The target is a type II toxin-antitoxin system RelE/ParE family toxin from Gammaproteobacteria.

Target sequence: MRIFKTSHFSKWANKEGLSDETLLLAVSEIESGLVDADLGGNVYKKRVATNNRGKSGGSRTLLAYKAGNKAFFVYGFAKNARSNVTQIELKALKALAKELLIYSNKELVNAITYGEIVEVLQND

Starting nanobody, numbered sequentially along the chain: QVQLVESGGGLVQAGGSLRLSCAASGRTFRLYNTGWFRQAPGKEREFVAAINSLFGSTYYADSVKGRFTISRDNAKNTVYLQMNSLKPEDTAVYYCAAVLAFGGPVPSPDDYRYWGQGTQVTVSS

This is the structural model for those sequences.
Amino acid sequence: MRIFKTSHFSKWANKEGLSDETLLLAVSEIESGLVDADLGGNVYKKRVATNNRGKSGGSRTLLAYKAGNKAFFVYGFAKNARSNVTQIELKALKALAKELLIYSNKELVNAITYGEIVEVLQND
Amino acid sequence: QVQLVESGGGLVQAGGSLRLSCAASGRTFRLYNTGWFRQAPGKEREFVAAINSLFGSTYYADSVKGRFTISRDNAKNTVYLQMNSLKPEDTAVYYCAAVLAFGGPVPSPDDYRYWGQGTQVTVSS
């Protein structure tokens, strides 16, 4: 499984204290069908807790595109900041998911080189 | 994955108009939010306008609202900035920039990953 963050998501996750280890666990759970919602179009909603205890009771909701051997984290929010994505946002997420999940290895390498996405390093 | 080339800059009198073009290459351009930024000498690059790639929603800095219009022609892979009622303070190098869609257009230059070379706009009083 190859796991990526958009650079925008990566910046947000760092501010929120979300580790790559938390993202790896979230993808493992999504692979097992343990999701908070299946939004269709290979888009999944997953709630995670932060390791930052100063935000107790504040979970983070992550939106991930997942199909085959790839997953992309593209959006996240604190539960107290908003309750959900709009129907308009969801439609856009599904369109984006369709394109990102068919990226070739060359397209992925280029996107990483330009800092557009970051690969989550896994223990190999 | 996207290359951007600006054109349409030049010298214009205050109150005049210019139309900037940003030609894009790359088969995934429609996945990119696109924006215009500007930088006057000795100042930081500042947000001007952005357009969401999927919905066409537009966003403007307060200093240009009502005077500038961003638009997009997907058939030509081109984004435009129509600048009307130009003022001397609009003098700057104008840059086209792109970032992968979603997360919304953001005013910060730090969020954009692909940049054009810039085109000079000079507004004389």

All structures and binding effects described here are computed, not measured.

## Candidate 1

Problem: The starting nanobody, the first reference, has no reliably modelled pose. What does F102→T in its CDR3 do?

Solution: Predicted binding is about the same. The pose remains uncertain, so no contacts can be assigned, and the reference stays.

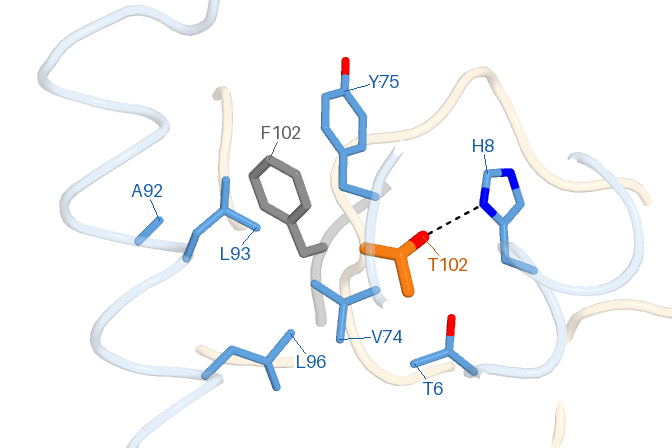
F102→T near target H8 and Y75, with the old side chain gray, the new one orange and target residues blue. Only one of the repeated predictions is pictured each time, with dashes for its possible hydrogen bonds; some don't hold up in repeat predictions, and the text doesn't count them.

## Candidate 2

Problem: Binder G103 has no side chain and no established contacts. What follows from G103→F?

Solution: The modelled interaction gets stronger, and this becomes the reference. A pose emerges with F103 against target Y75, E89 and L93. The ring probably supplies a nonpolar anchor that glycine cannot.

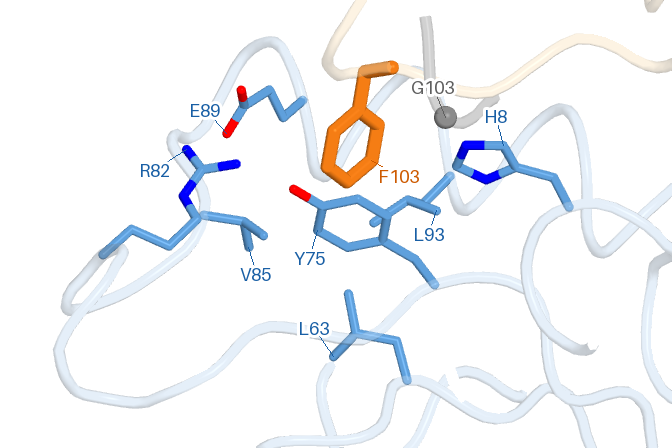
G103→F with target Y75, E89 and L93.

## Candidate 3

Problem: Binder R27 forms salt bridges with target E99 and E107, F55 lies against target I88, E89 and A92, and F103 meets target Y75, E89 and L93. How do R27→N, F55→N and F103→Q fare together?

Solution: The candidate is predicted to bind more weakly, has no dependable pose and is dropped. Losing a charge and two rings could each matter, but their effects cannot be separated.

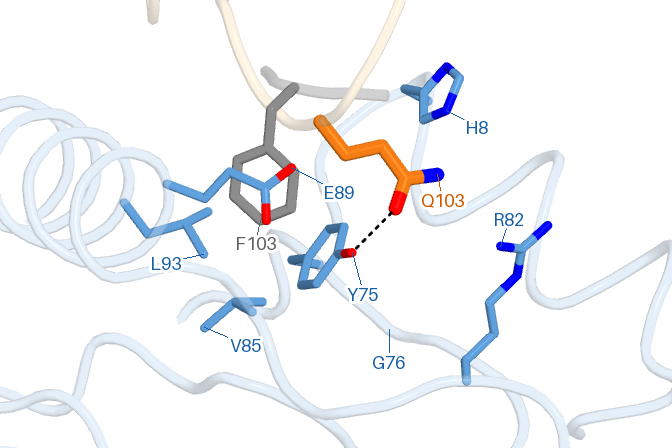
F103→Q with target Y75, E89 and L93.

## Candidate 4

Problem: Binder Y32 hydrogen-bonds to and rests on target E116, F102 touches target H8, and binder Y114 contacts the target's Y114 and E116. What happens with Y32→N, F102→H and Y114→W?

Solution: The modelled interaction gets much weaker, the pose becomes uncertain, and the reference stands. Disturbing both tyrosines around target E116 is a plausible cause, though no substitution is isolated.

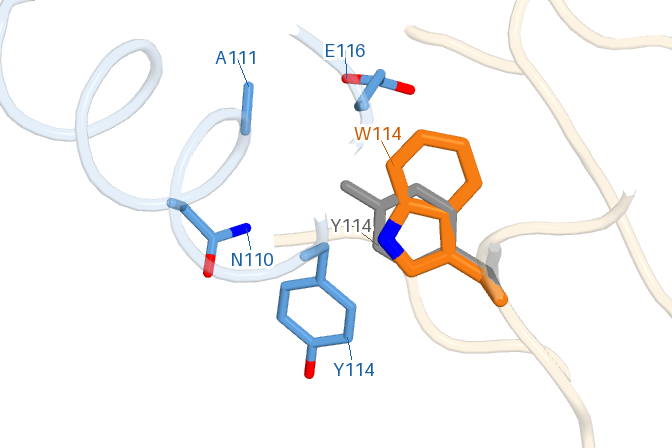
Binder Y114→W, laid onto the earlier pose, with target N110, Y114 and E116.

## Candidate 5

Problem: Besides Y32 on target E116, the binder has L100 against target L96 and E116, and S108 grazing target K11. What do Y32→A, L100→T and S108→V do?

Solution: Predicted binding is far weaker, no clear pose survives, and the candidate is discarded. Shrinking two neighbours of target E116 may remove important packing, but the valine could also contribute.

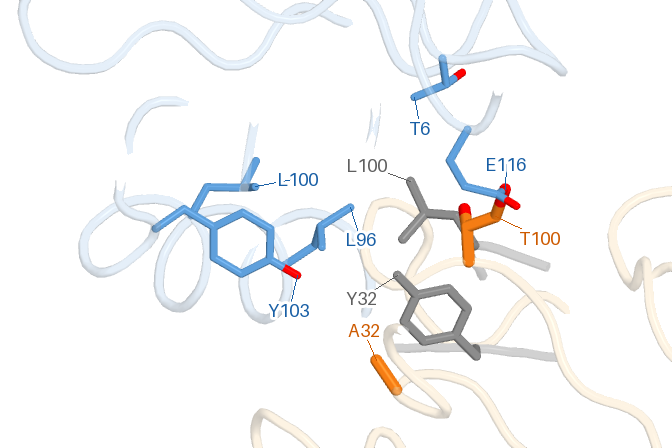
Binder L100→T and Y32→A with target T6, L96 and E116.

## Candidate 6

Problem: In CDR3, A101 only brushes target L96. How does A101→L compare?

Solution: This candidate is predicted to bind more tightly and becomes the reference. L101 reaches target A92, probably covering more nonpolar helix surface. The gain comes despite a lost salt bridge between binder R30 and target E99.

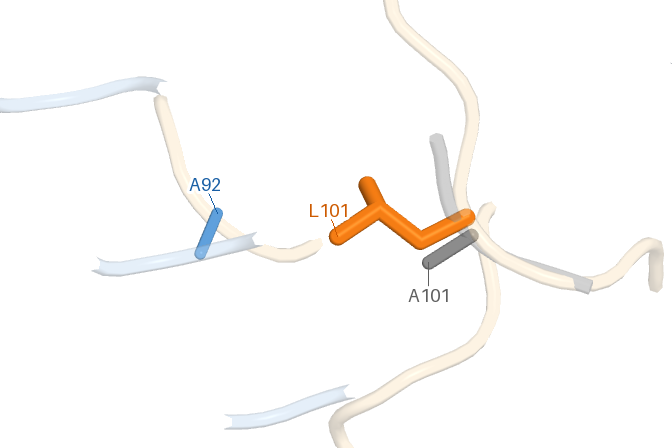
A101→L with target A92.

## Candidate 7

Problem: Y32 in CDR1 still packs against target E116 and hydrogen-bonds to it. What does Y32→V do alone?

Solution: The modelled interaction gets weaker, so tyrosine stays. V32 makes no lasting target contact. Nearby contacts rearrange: binder L100 gains a backbone hydrogen bond to target E116 but leaves target L96. Valine apparently lacks the reach and hydroxyl that suit the glutamate.

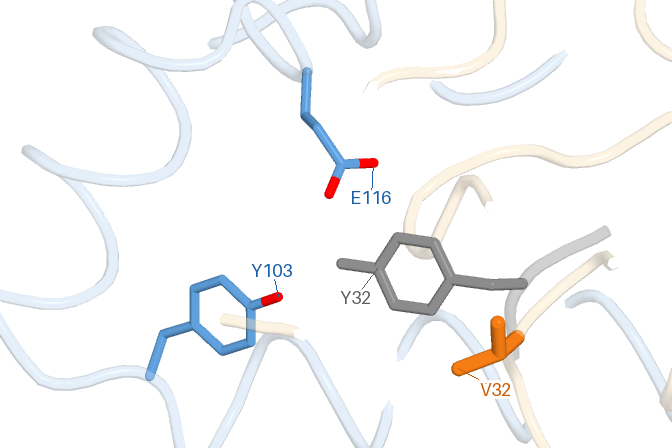
Y32→V with target Y103 and E116.

## Candidate 8

Problem: Binder F103 sits against target Y75, E89 and L93. What is the effect of F103→V?

Solution: Predicted binding weakens, and phenylalanine is retained. Valine touches the same three residues, so its partners do not explain the result, though it may fill the space less fully. Elsewhere, binder Q1 loses its backbone hydrogen bond to target Y103, while F55 gains contact with target A92.

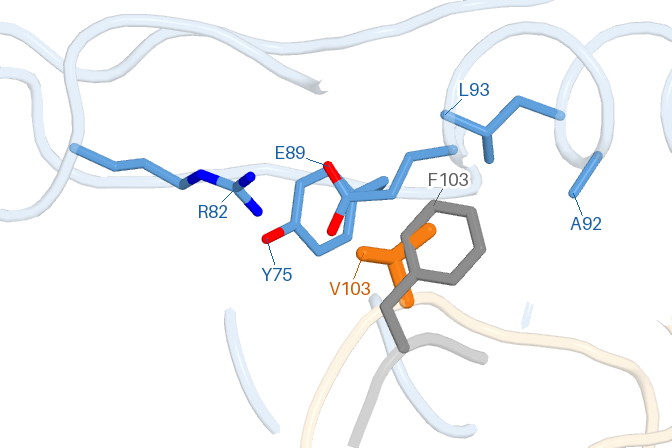
F103→V with target Y75, E89 and L93.

## Candidate 9

Problem: In the present reference, F55 of CDR2 leans on target I88. What comes of F55→Y?

Solution: The modelled interaction gets stronger, and tyrosine is carried forward. Y55 packs against target E89 and hydrogen-bonds to it, while binder L54 also reaches E89. The added hydroxyl likely suits this acidic neighbour while the ring preserves packing.

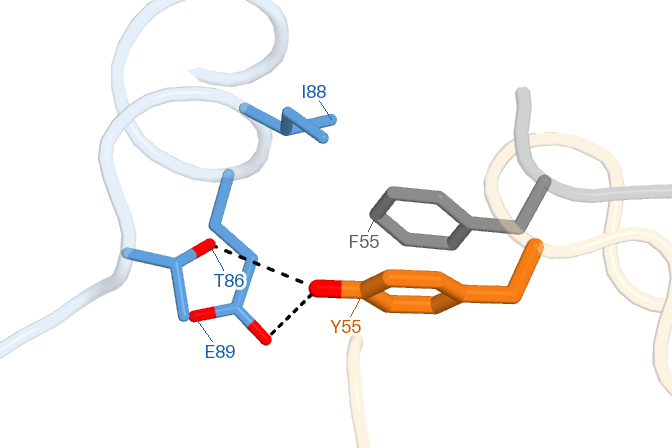
F55→Y with target T86, I88 and E89.

## Candidate 10

Problem: Binder R113 rests against G115 in a target loop. How does R113→N fare?

Solution: The candidate is predicted to bind more tightly and takes over as reference. N113 hydrogen-bonds to the backbone of target Y114 and G115 and packs against E116. Binder D110 also gains a backbone hydrogen bond to target K11. A shorter side chain may let CDR3 settle closer.

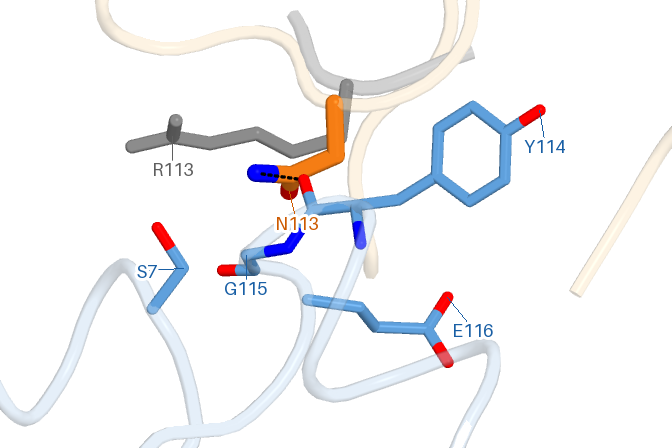
R113→N with target Y114, G115 and E116.

## Candidate 11

Problem: Binder L54 covers target I88, E89 and A92. What does the similarly sized, polar substitution L54→N do?

Solution: The modelled interaction gets weaker, so leucine stays. N54 merely skims target A92, and binder Q1 loses contact with target N110. An amide probably suits this largely nonpolar patch poorly.

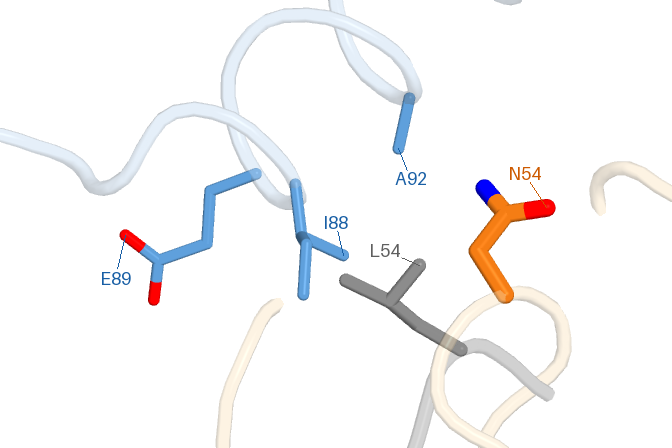
L54→N with target I88, E89 and A92.

## Candidate 12

Problem: Binder F102 now has a defined partner, target H8. What does F102→T do in this setting?

Solution: Predicted binding is essentially unchanged, and the reference stays. Threonine also touches target H8, suggesting that this contact does not need a ring.

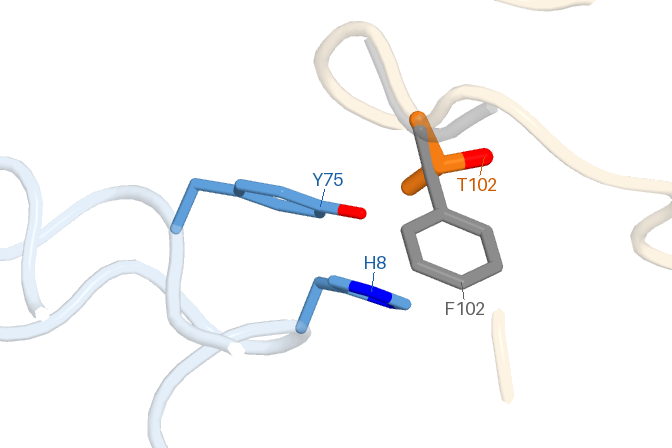
F102→T with target H8 and Y75.

## Candidate 13

Problem: Binder L54 contacts target I88, E89 and A92, V99 has no stable partner, and F102 touches target H8. What results from L54→V, V99→T and F102→T?

Solution: The modelled interaction gets stronger, and all three enter the reference. V54 keeps only target A92, T102 stays on target H8, and T99 both packs against and hydrogen-bonds to H8. Binder L100 gains contact with target T6 and a backbone hydrogen bond to H8, while Y55 adds a hydrogen bond to target T86.

Since F102→T alone changed little, the new bonding around H8 is an attractive explanation, but neither V99→T nor L54→V is tested alone.

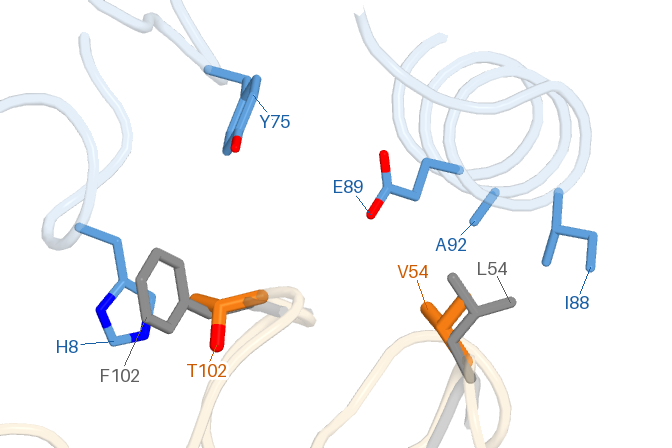
L54→V and F102→T with target H8, I88, E89 and A92.

## Candidate 14

Problem: Binder R30 has no persistent target contact. What happens when R30→P removes its charge and constrains the CDR1 backbone?

Solution: The modelled interaction holds about level, and arginine remains. Proline makes no lasting contact either, so this position seems to contribute little here.

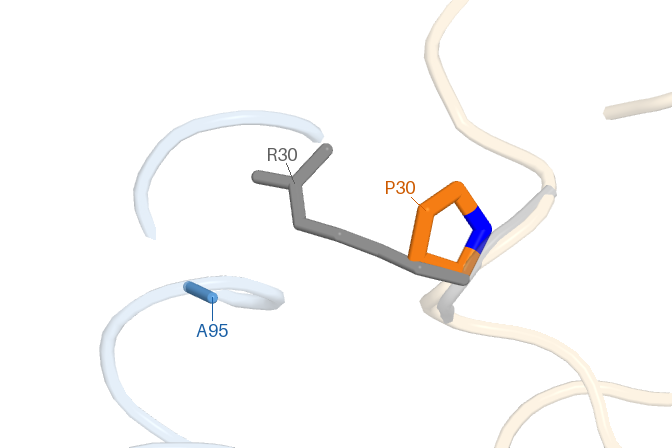
R30→P with target A95.

## Candidate 15

Problem: Binder N113 hydrogen-bonds to the backbone of target Y114 and G115 and touches E116. How does N113→S compare?

Solution: Predicted binding is much the same, and asparagine is kept. Serine still packs against target E116 but loses both hydrogen bonds. The earlier gain over arginine may therefore owe more to compactness or that packing than to the bonds.

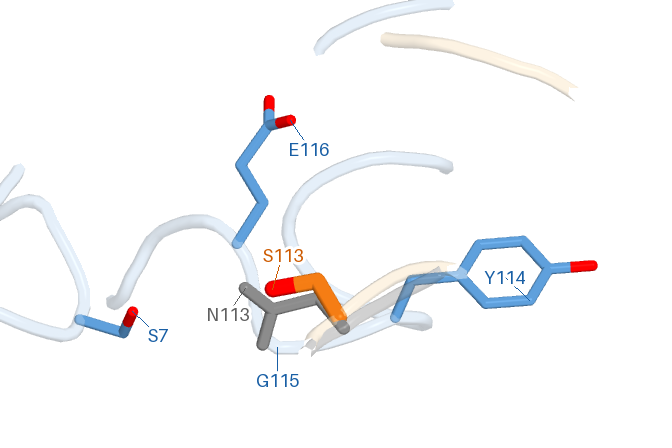
N113→S with target Y114, G115 and E116.

## What the predictions favor

The best design is candidate 13, carrying L54→V, F55→Y, V99→T, A101→L, F102→T, G103→F and R113→N. It has a confidently modelled interface and is predicted to bind far more tightly than the start.

Final sequence: QVQLVESGGGLVQAGGSLRLSCAASGRTFRLYNTGWFRQAPGKEREFVAAINSVYGSTYYADSVKGRFTISRDNAKNTVYLQMNSLKPEDTAVYYCAATLLTFGPVPSPDDYNYWGQGTQVTVSS

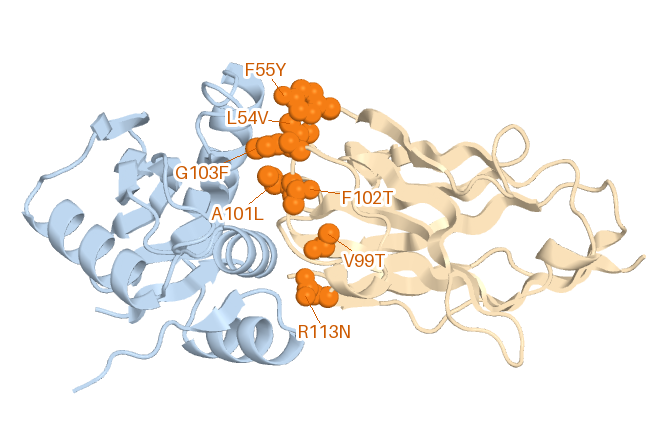
The final complex, with the target pale blue, the binder pale orange and side chains that differ from the start as orange spheres.

The predictions favor nonpolar side chains along the target helix spanning E89 to L96: phenylalanine at binder 103 against target Y75, E89 and L93, leucine at 101 against A92 and L96, and valine or leucine at 54 beside A92. Tyrosines at binder 32 and 55 combine packing with hydrogen bonds to target E116 and E89, respectively. Binder 113 suits a compact polar residue, while 30 and 102 tolerate the substitutions tried singly.

Binder T99 on target H8, L100 on target T6, L96 and E116, and Y114 on target Y114 and E116 also support the modelled interface. So do salt bridges from binder R27 to target E99 and E107 and from binder D111 to target K11, although none of these positions is tested alone.

The predictions argue against shrinking binder Y32 or F103 to valine, placing asparagine at 54, or changing several residues around target E116 at once.